The target is the UPF0102 protein E5Z56_10720 from Ruminococcus, or possibly one domain of it, and the binder is a 64-residue minibinder that presents two helices to it.

Target sequence: MQITEKRQIGDIGEKASRKYLKKNKYKIVAKNYNTKYGEIDIVAEDKNCIVFVEVKTRKENSLYAPILAVTRQKQNRLMKTAYVYLKEYPSNKNIRFDIIEVIHNSKKVISINHIKNAFMQGGSYGSF

Starting binder: MEEKKYRDRKTYEQLLAALAEQFIEKAQERRSSGDSSDDVYFARNNFHDLTADFMDFVLEDEER

A model of the two together, with the target as the first chain:
């Protein structure tokens, strides 16, 4: 039961993220792109960039400390997986790594936060 | 062999440019927000480590 619920919630977040990207003029070129080094949740593109997207799905009541940065181990896996992708699908476009944070309650998506160029960043805003 | 090397170099350069751009953007945000040298130092170290790890990975992949 709990495993099925977590899988279903993750699927909802990823589907919502793909719909969001399409609505914002991105073309989805791969989903759940898997290699022996790791997996990329979404590969999208616009006219300038190929964007490798990590989806972070969170429940509404667990927003206390959103994870906006990726661990170094995950960063390494994403770099290796993106490298494999680009060897299979060569492109002249720029490369970008984004995070999409999806916040939901048990029934529906509450909000989507698209954080561009979020691979190495933790947010530090408005400290006054 | 040389054609493979050329293609691998292009992909390598694309991904390094992506890392460099994120570091530059992060460093500019730090300078705008204040004198937190620790945050710039952390971003620099993260960029350095990822670049080194990725270089090692690409060199190993060329042996395949």
């Amino acid at each position: 039961m709990q495993i099925t619920e977590k899988r279903q919630i993750g699927d909802i977040g990823e589907k919502a993220s793909r719909k969001y990207l399409k609505k914002n003029k991105y073309k989805i070129v791969a989903k759940n792109y898997n290699t022996k080094y790791g997996e990329i949740d979404i590969v999208a593109e616009d006219k300038n960039c190929i964007v490798f997207v990590e989806v972070k799905t969170r429940k509404e009541n667990s927003l206390y400390a959103p994870i906006l940065a990726v661990t170094r181990q995950k960063q390494n896996r994403l770099m290796k997986t993106a490298y494999v992708y680009l060897k299979e699908y060569p492109s002249n476009k720029n490369i970008r790594f984004d995070i999409i944070e999806v916040i939901h309650n048990s029934k529906k998506v509450i909000s989507i936060n698209h954080i561009k160029n979020a691979f190495m960043q933790g947010g530090s805003y408005g400290s006054f | 062999m040389e054609e493979k090397k050329y293609r691998d170099r292009k992909t390598y350069e694309q991904l390094l440019a992506a890392l460099a751009e994120q570091f530059i953007e992060k460093a500019q945000e730090r300078r705008s927000s204040g004198d937190s040298s620790d945050d710039v130092y952390f971003a620099r170290n993260n960029f350095h480590d990822l670049t080194a790890d990725f270089m090692d990975f690409v060199l190993e992949d060329e042996e395949r």

The site combines a helical stretch of the target, from R72 to K87, with the strand residues I95 to F97 and nearby loops, including P90 to K93 and the tail from N117 onward. All the structures here are computed, and every change in binding is a prediction that no measurement has confirmed. Each variant is built on, and compared with, the best design so far, which I call the working design.

With L15I and Q22A, the binder is predicted to be tighter than the starting design. Both sit in helix 1. I15 keeps the leucine's contacts with target A82, Y83 and L86, and trades I95 and F97 for M79. A22 gives up the glutamine's hydrogen bonds to the target backbone at F97 and F119 and only grazes the surface. The branched isoleucine may fit better, or the glutamine may have been costly to bury, but the two cannot be separated. This becomes the working design.

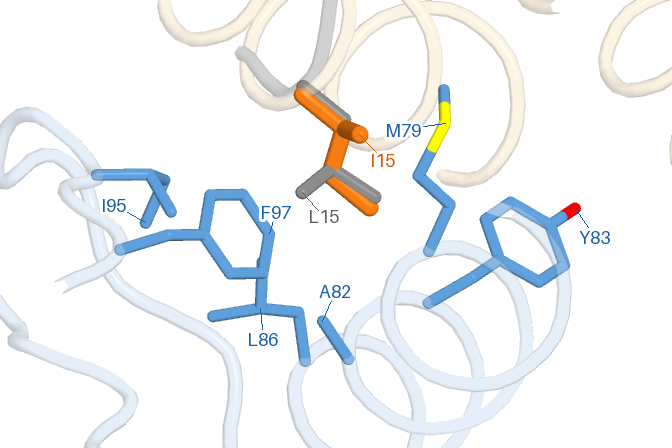
L15I among target M79, A82, Y83, L86, I95 and F97, with the old side chain gray, the new one orange and the target's residues blue. Throughout, dashed lines are the polar contacts of just the one model drawn; only those that persist from model to model count as bonds in the text.

With F42H, L50V, F57M and V58T, the modelled association seems to deteriorate sharply. These helix 2 positions had covered target G123 (from F42), Q75 and M79 (from L50), and Y37, K80 and Y83 (from F57, with V58 also on Y83). The variant cannot be placed reliably, so its contacts are unknown. Making so much of one hydrophobic face smaller or more polar is a plausible cause, and the variant is dropped.

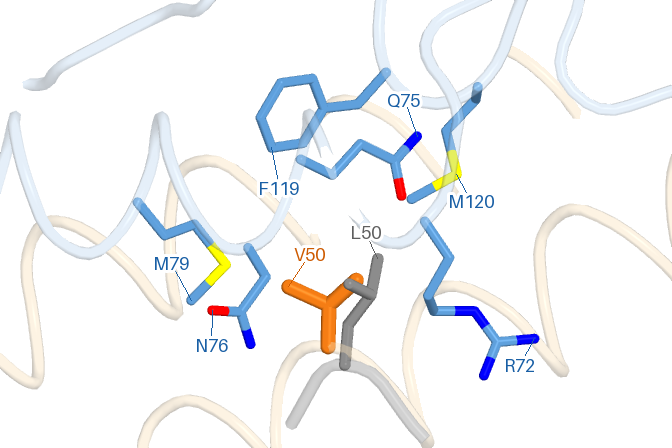
L50V with target R72, Q75, N76, M79, F119 and M120.

R30Q and D39Q leave an equally good binder, by prediction. Binder R30 lay against target F128, and D39 brushed S127 and F128. Neither glutamine holds a lasting contact, which suggests that these contacts with the tip of the tail matter little. The working design stays as it is.

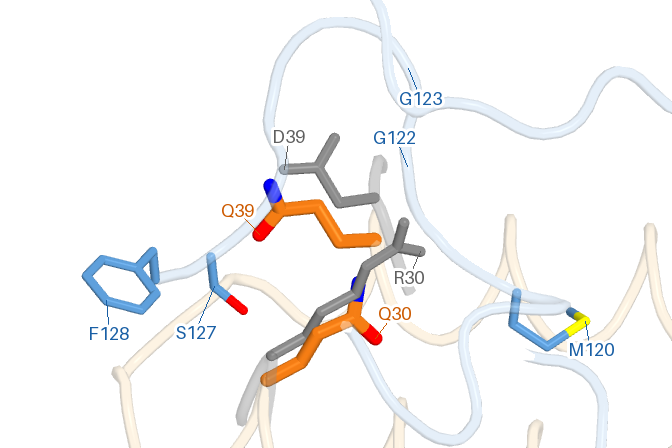
D39Q and R30Q near target M120, G122, G123, S127 and F128.

Following D8I and T11I, the complex shows improved binding in the model. Early in helix 1, I11 keeps the threonine's contacts with target Y83 and L86 and adds K87. I8 leaves K87, where the aspartate rested, and just reaches Y83, while binder R7 gains a hydrogen bond to the K87 backbone. Nonpolar side chains probably suit this patch of ring, leucine and lysine stem. Both substitutions are kept.

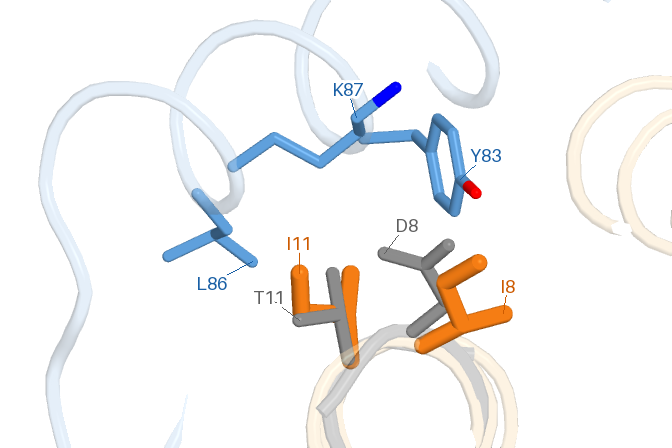
T11I and D8I beside target Y83, L86 and K87.

The next substitutions are A22G, K26R, F47W and D53Y, and the predicted hold is much looser. R26 adds a hydrogen bond to the target's N117 backbone, Y53 gains contacts with N76 and K80, and W47 skims M120 as the phenylalanine did. G22 retains only a slight touch on M120, and binder F23 loses that residue. Glycine may destabilize helix 1, or the larger rings may fit poorly. None is carried forward.

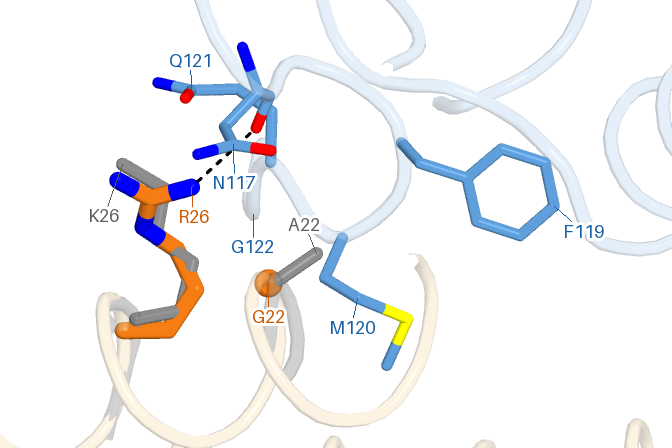
K26R and A22G with target N117 and F119 to G122.

A variant with K26R and E29Q is predicted to be on par with the working design. The arginine lies on target M120 just as the lysine did, and position 29 has no stable partner either way. K26R therefore seems unlikely to explain the previous loss by itself. The pair is not adopted.

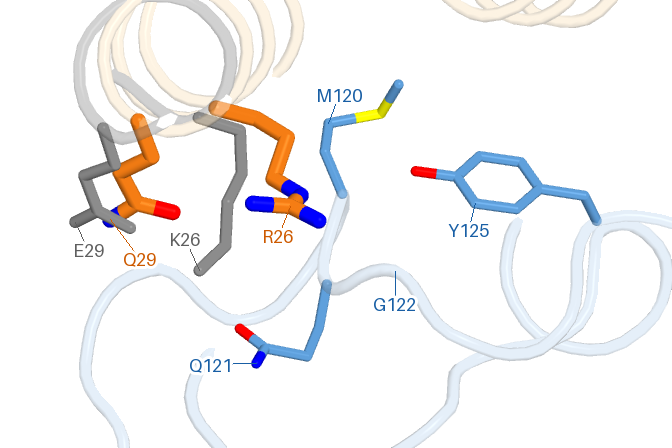
K26R and E29Q near target M120, Q121, G122 and Y125.

With I8Y and Q14W, the computed association falls off badly. Binder I8 had only grazed target Y83, but Q14 hydrogen-bonded to the backbone of S91 and K93. No trustworthy placement emerges for the variant. A bulky indole probably cannot reproduce the way a slender amide reaches that loop, though the tyrosine may share the blame. Both are discarded.

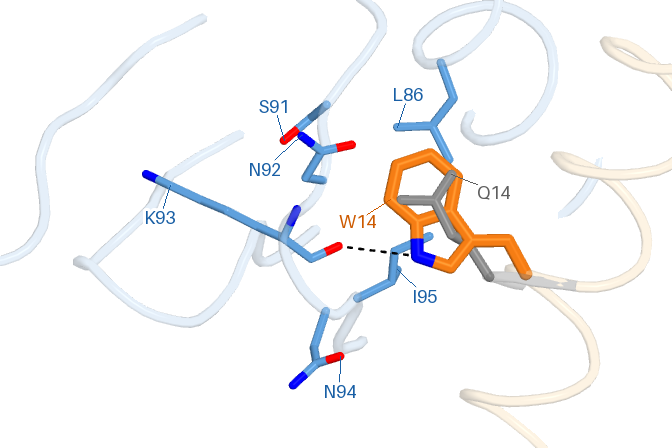
Q14W with target L86 and S91 to I95.

R7D, A22W, E25Q and D61Y leave a weaker binder in the prediction. D7 loses the hydrogen bond to the target's K87 backbone, and Q25 loses N117. W22 settles on F119, while binder K26 comes off M120. Y61 spreads over target Y37, Y83, V84 and K87 but forfeits the aspartate's hydrogen bond to Y83 and salt bridge with K87, which binder E62 takes over. The added aromatic packing apparently does not repay the losses, and the working design stands.

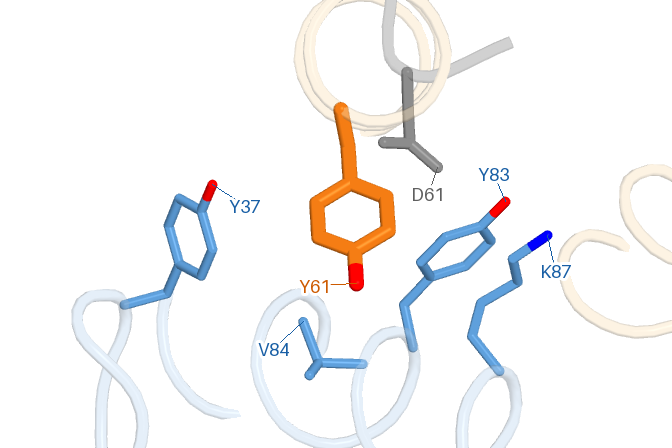
D61Y against target Y37, Y83, V84 and K87.

Following K4R, L19A, A27M and F47Y, the modelled complex shows improved binding. A19 keeps target F119 but loses M79, and binder A22 and L50 pick up packing on M120 and on N76 and F119, respectively. Y47 still only skims M120, M27 has no regular partner, and R4 comes near the like charge of K87. A smaller residue at 19 may let the helices settle closer, but the contacts give no clear explanation. All four are carried forward.

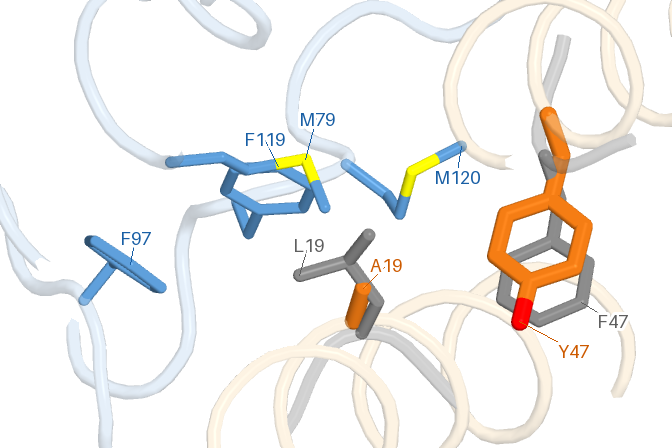
L19A and F47Y with target M79, F97, F119 and M120.

For Q14Y and A43V, the predicted hold is far looser. Binder A43, in helix 2, had no persistent target contact, whereas Q14 bonded to the S91 and K93 backbone. The variant has no dependable bound position. A ring at 14 again accompanies a large loss, which points toward that position without excluding the valine. The variant is set aside.

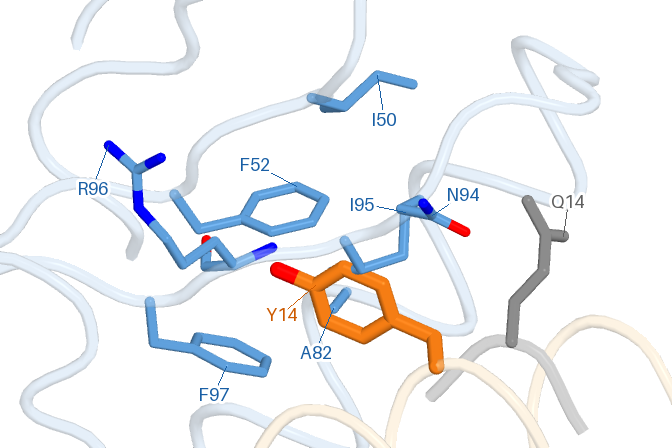
Q14Y, laid onto the earlier design's pose, with target I50, F52, A82 and N94 to F97.

With E29Q and D49E, the binder is expected to match the working design. Position 29 remains free of the target. In helix 2, E49 preserves the salt bridge with target R72, although it loses the aspartate's packing there. Either acid seems to serve, and the working design is unchanged.

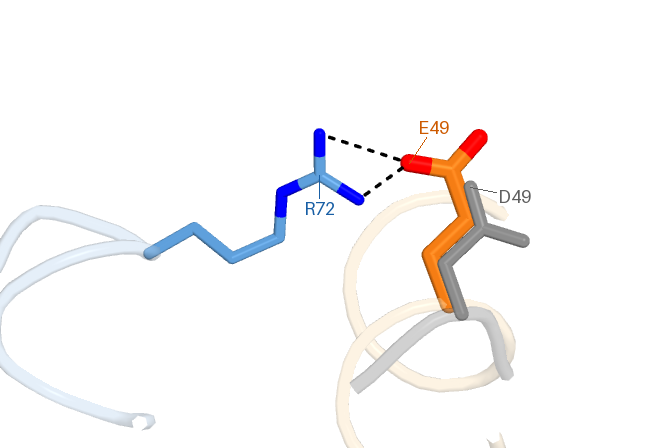
D49E beside target R72.

With E25V, K26R, D49E and R64Q, the association seems to improve in the model. V25 replaces a hydrogen bond to target N117 with packing, R26 stays on M120, E49 both packs and pairs with R72, and Q64 stays clear of the target. Nearby, binder I15 gains F97, A22 gains F119 as A19 loses it, and N46 hydrogen-bonds to Q75. K26R and D49E each appeared in a neutral variant, so the valine is a reasonable candidate, though it is never tested alone. This is the new working design.

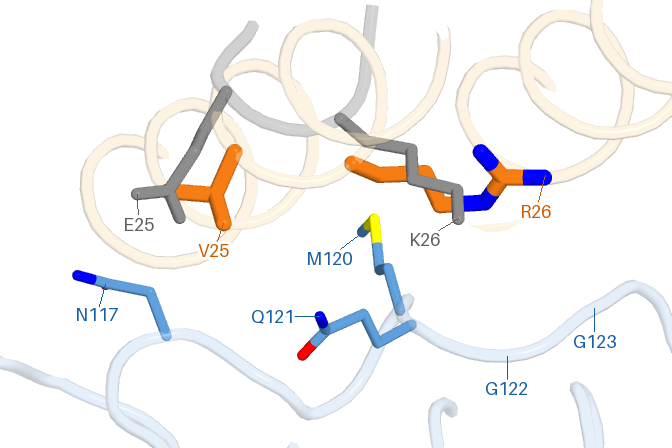
K26R and E25V with target N117 and M120 to G123.

K10S, E13R, Q14G and F42A give a binder predicted to be weaker. S10 loses the lysine's hydrogen bond and packing with target N92. G14 loses the bonds to the S91 and K93 backbone and hardly reaches I95. R13, like the glutamate, makes no lasting contact, and A42 moves from F128 to Y125. Releasing the S91 to K93 loop is the likeliest cost, and these are not kept.

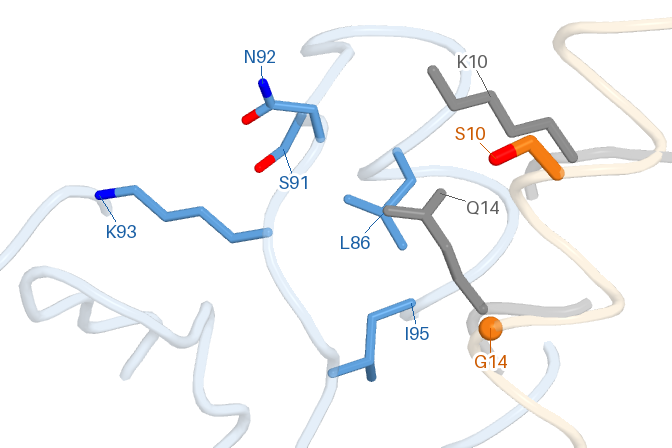
Q14G and K10S with target L86, S91, N92, K93 and I95.

Following R4Y and D39H, computed binding is severely impaired. Y4 removes a positive charge near target K87 and touches it lightly, while the previously unengaged position 39 now packs on and hydrogen-bonds to Y125. Binder I15 does lose F97, but the contacts do not account for so large a drop. The variant is rejected.

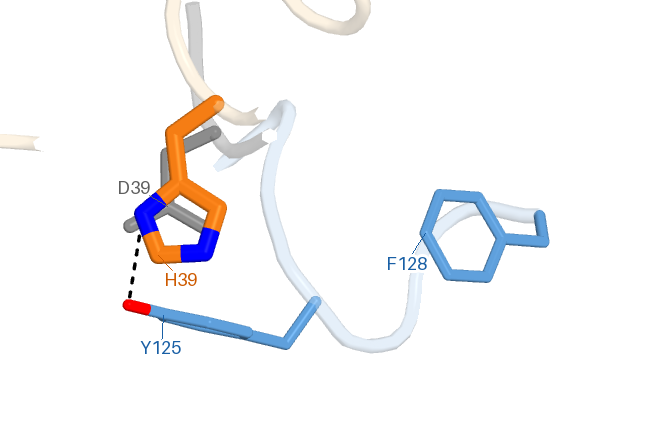
D39H near target Y125 and F128.

The substitutions E21R and E29Q make the predicted hold neither tighter nor looser. Binder position 21 grazes target N117 with either charge, and Q29 exchanges packing on Q121 for a hydrogen bond. These edge positions of helix 1 appear tolerant, and the working design is retained.

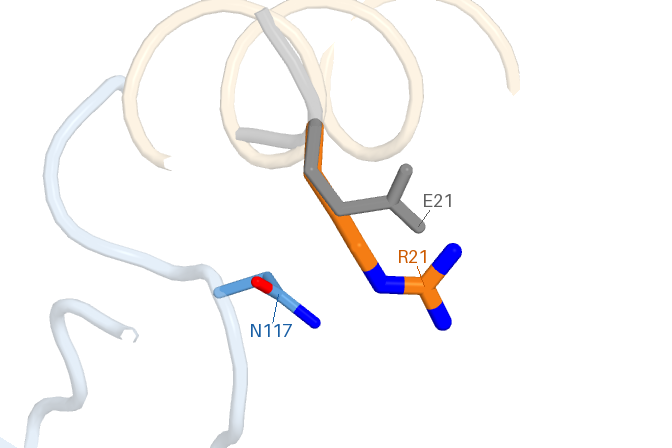
E21R beside target N117.

A variant carrying E13R, A18G, F42A and E49Q is likely on par with the working design, according to the model. G18 thins the packing on target I95 and F97, A42 leaves F128, Q49 rests on R72 without a salt bridge, and R13 stays unengaged. Binder A19 and L50 gain F119 and M120, perhaps compensating. The variant is not adopted, but tolerance of E13R and F42A here strengthens the case that K10S or Q14G caused the earlier loss.

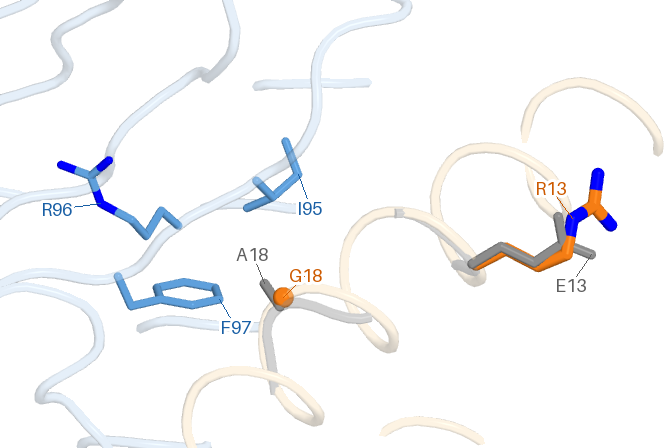
A18G and E13R with target I95, R96 and F97.

With R7G and E29M, the predicted association deteriorates. G7 loses the hydrogen bond to the target's K87 backbone, neighbouring binder I8 comes off Y83, and M29 makes only faint contact with Q121. Since position 29 has accepted glutamine, I suspect the missing arginine more, though methionine is not tested separately. Neither is kept.

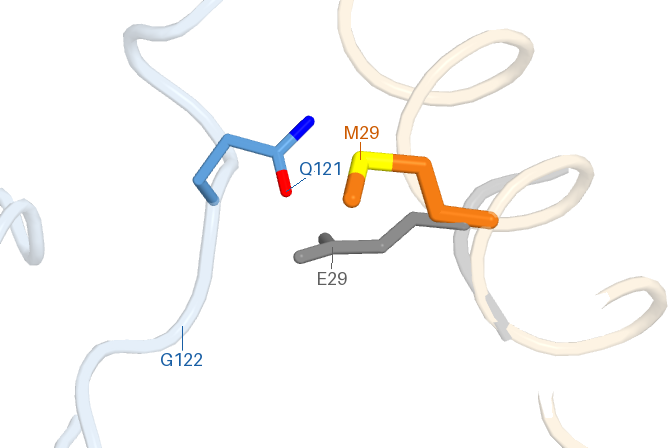
E29M near target Q121 and G122.

R7I and I11M leave a much weaker binder in the prediction. Binder R7 had bonded to the K87 backbone, and I11 had nestled against target Y83, L86 and K87. The variant yields no credible complex. Isoleucine has no side-chain hydrogen-bond donor, and flexible methionine may fill the patch less well than a branched residue, so either could be responsible. The working design stays.

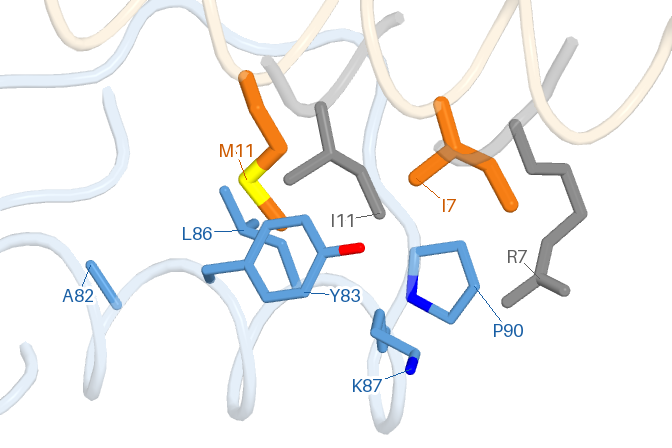
I11M and R7I, laid onto the earlier design's pose, with target A82, Y83, L86, K87 and P90.

The best design overall is thus the one completed by E25V, K26R, D49E and R64Q. It also carries K4R, D8I, T11I, L15I, L19A, Q22A, A27M and F47Y. It is predicted to bind far better than the start, with a confidently modelled interface.

Final binder: MEERKYRIRKIYEQILAAAAEAFIVRMQERRSSGDSSDDVYFARNNYHELTADFMDFVLEDEEQ

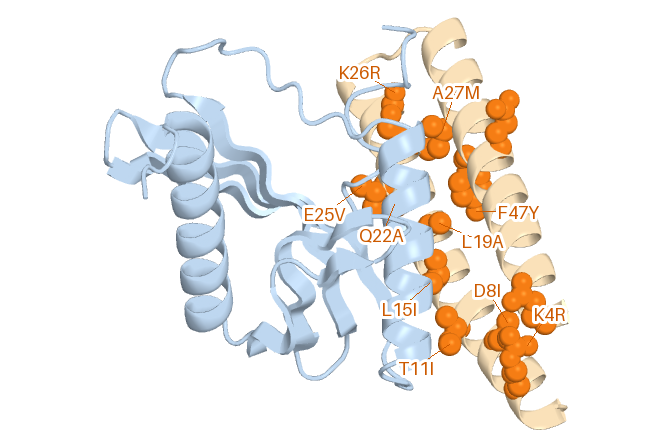
The whole final complex, with the target pale blue, the binder pale orange and the side chains that differ from the start as orange spheres.

The predictions favor a hydrophobic face over target M79, A82, Y83 and L86, made by isoleucines at binder positions 11 and 15 together with L50, F54, F57 and V58. Beside the target's strand and N117 to M120, they favor compact side chains: alanine at 19 and 22, and valine at 25. Around this core they favor polar residues that reach specific partners, with R7 on the K87 backbone, K10 on N92, Q14 on the S91 and K93 backbone, and D61 on Y83 and K87. An acid at 49 complements R72 but appears dispensable, and positions 13, 21, 30 and 42 seem forgiving.

The predictions argue against replacing R7 or Q14, especially with a ring at 14, against glycine or tryptophan at 22, and against paring down the hydrophobic face of helix 2. Extra contacts from large aromatic residues are no guarantee of better predicted binding. Because every variant combines substitutions, these preferences for individual positions remain inferences.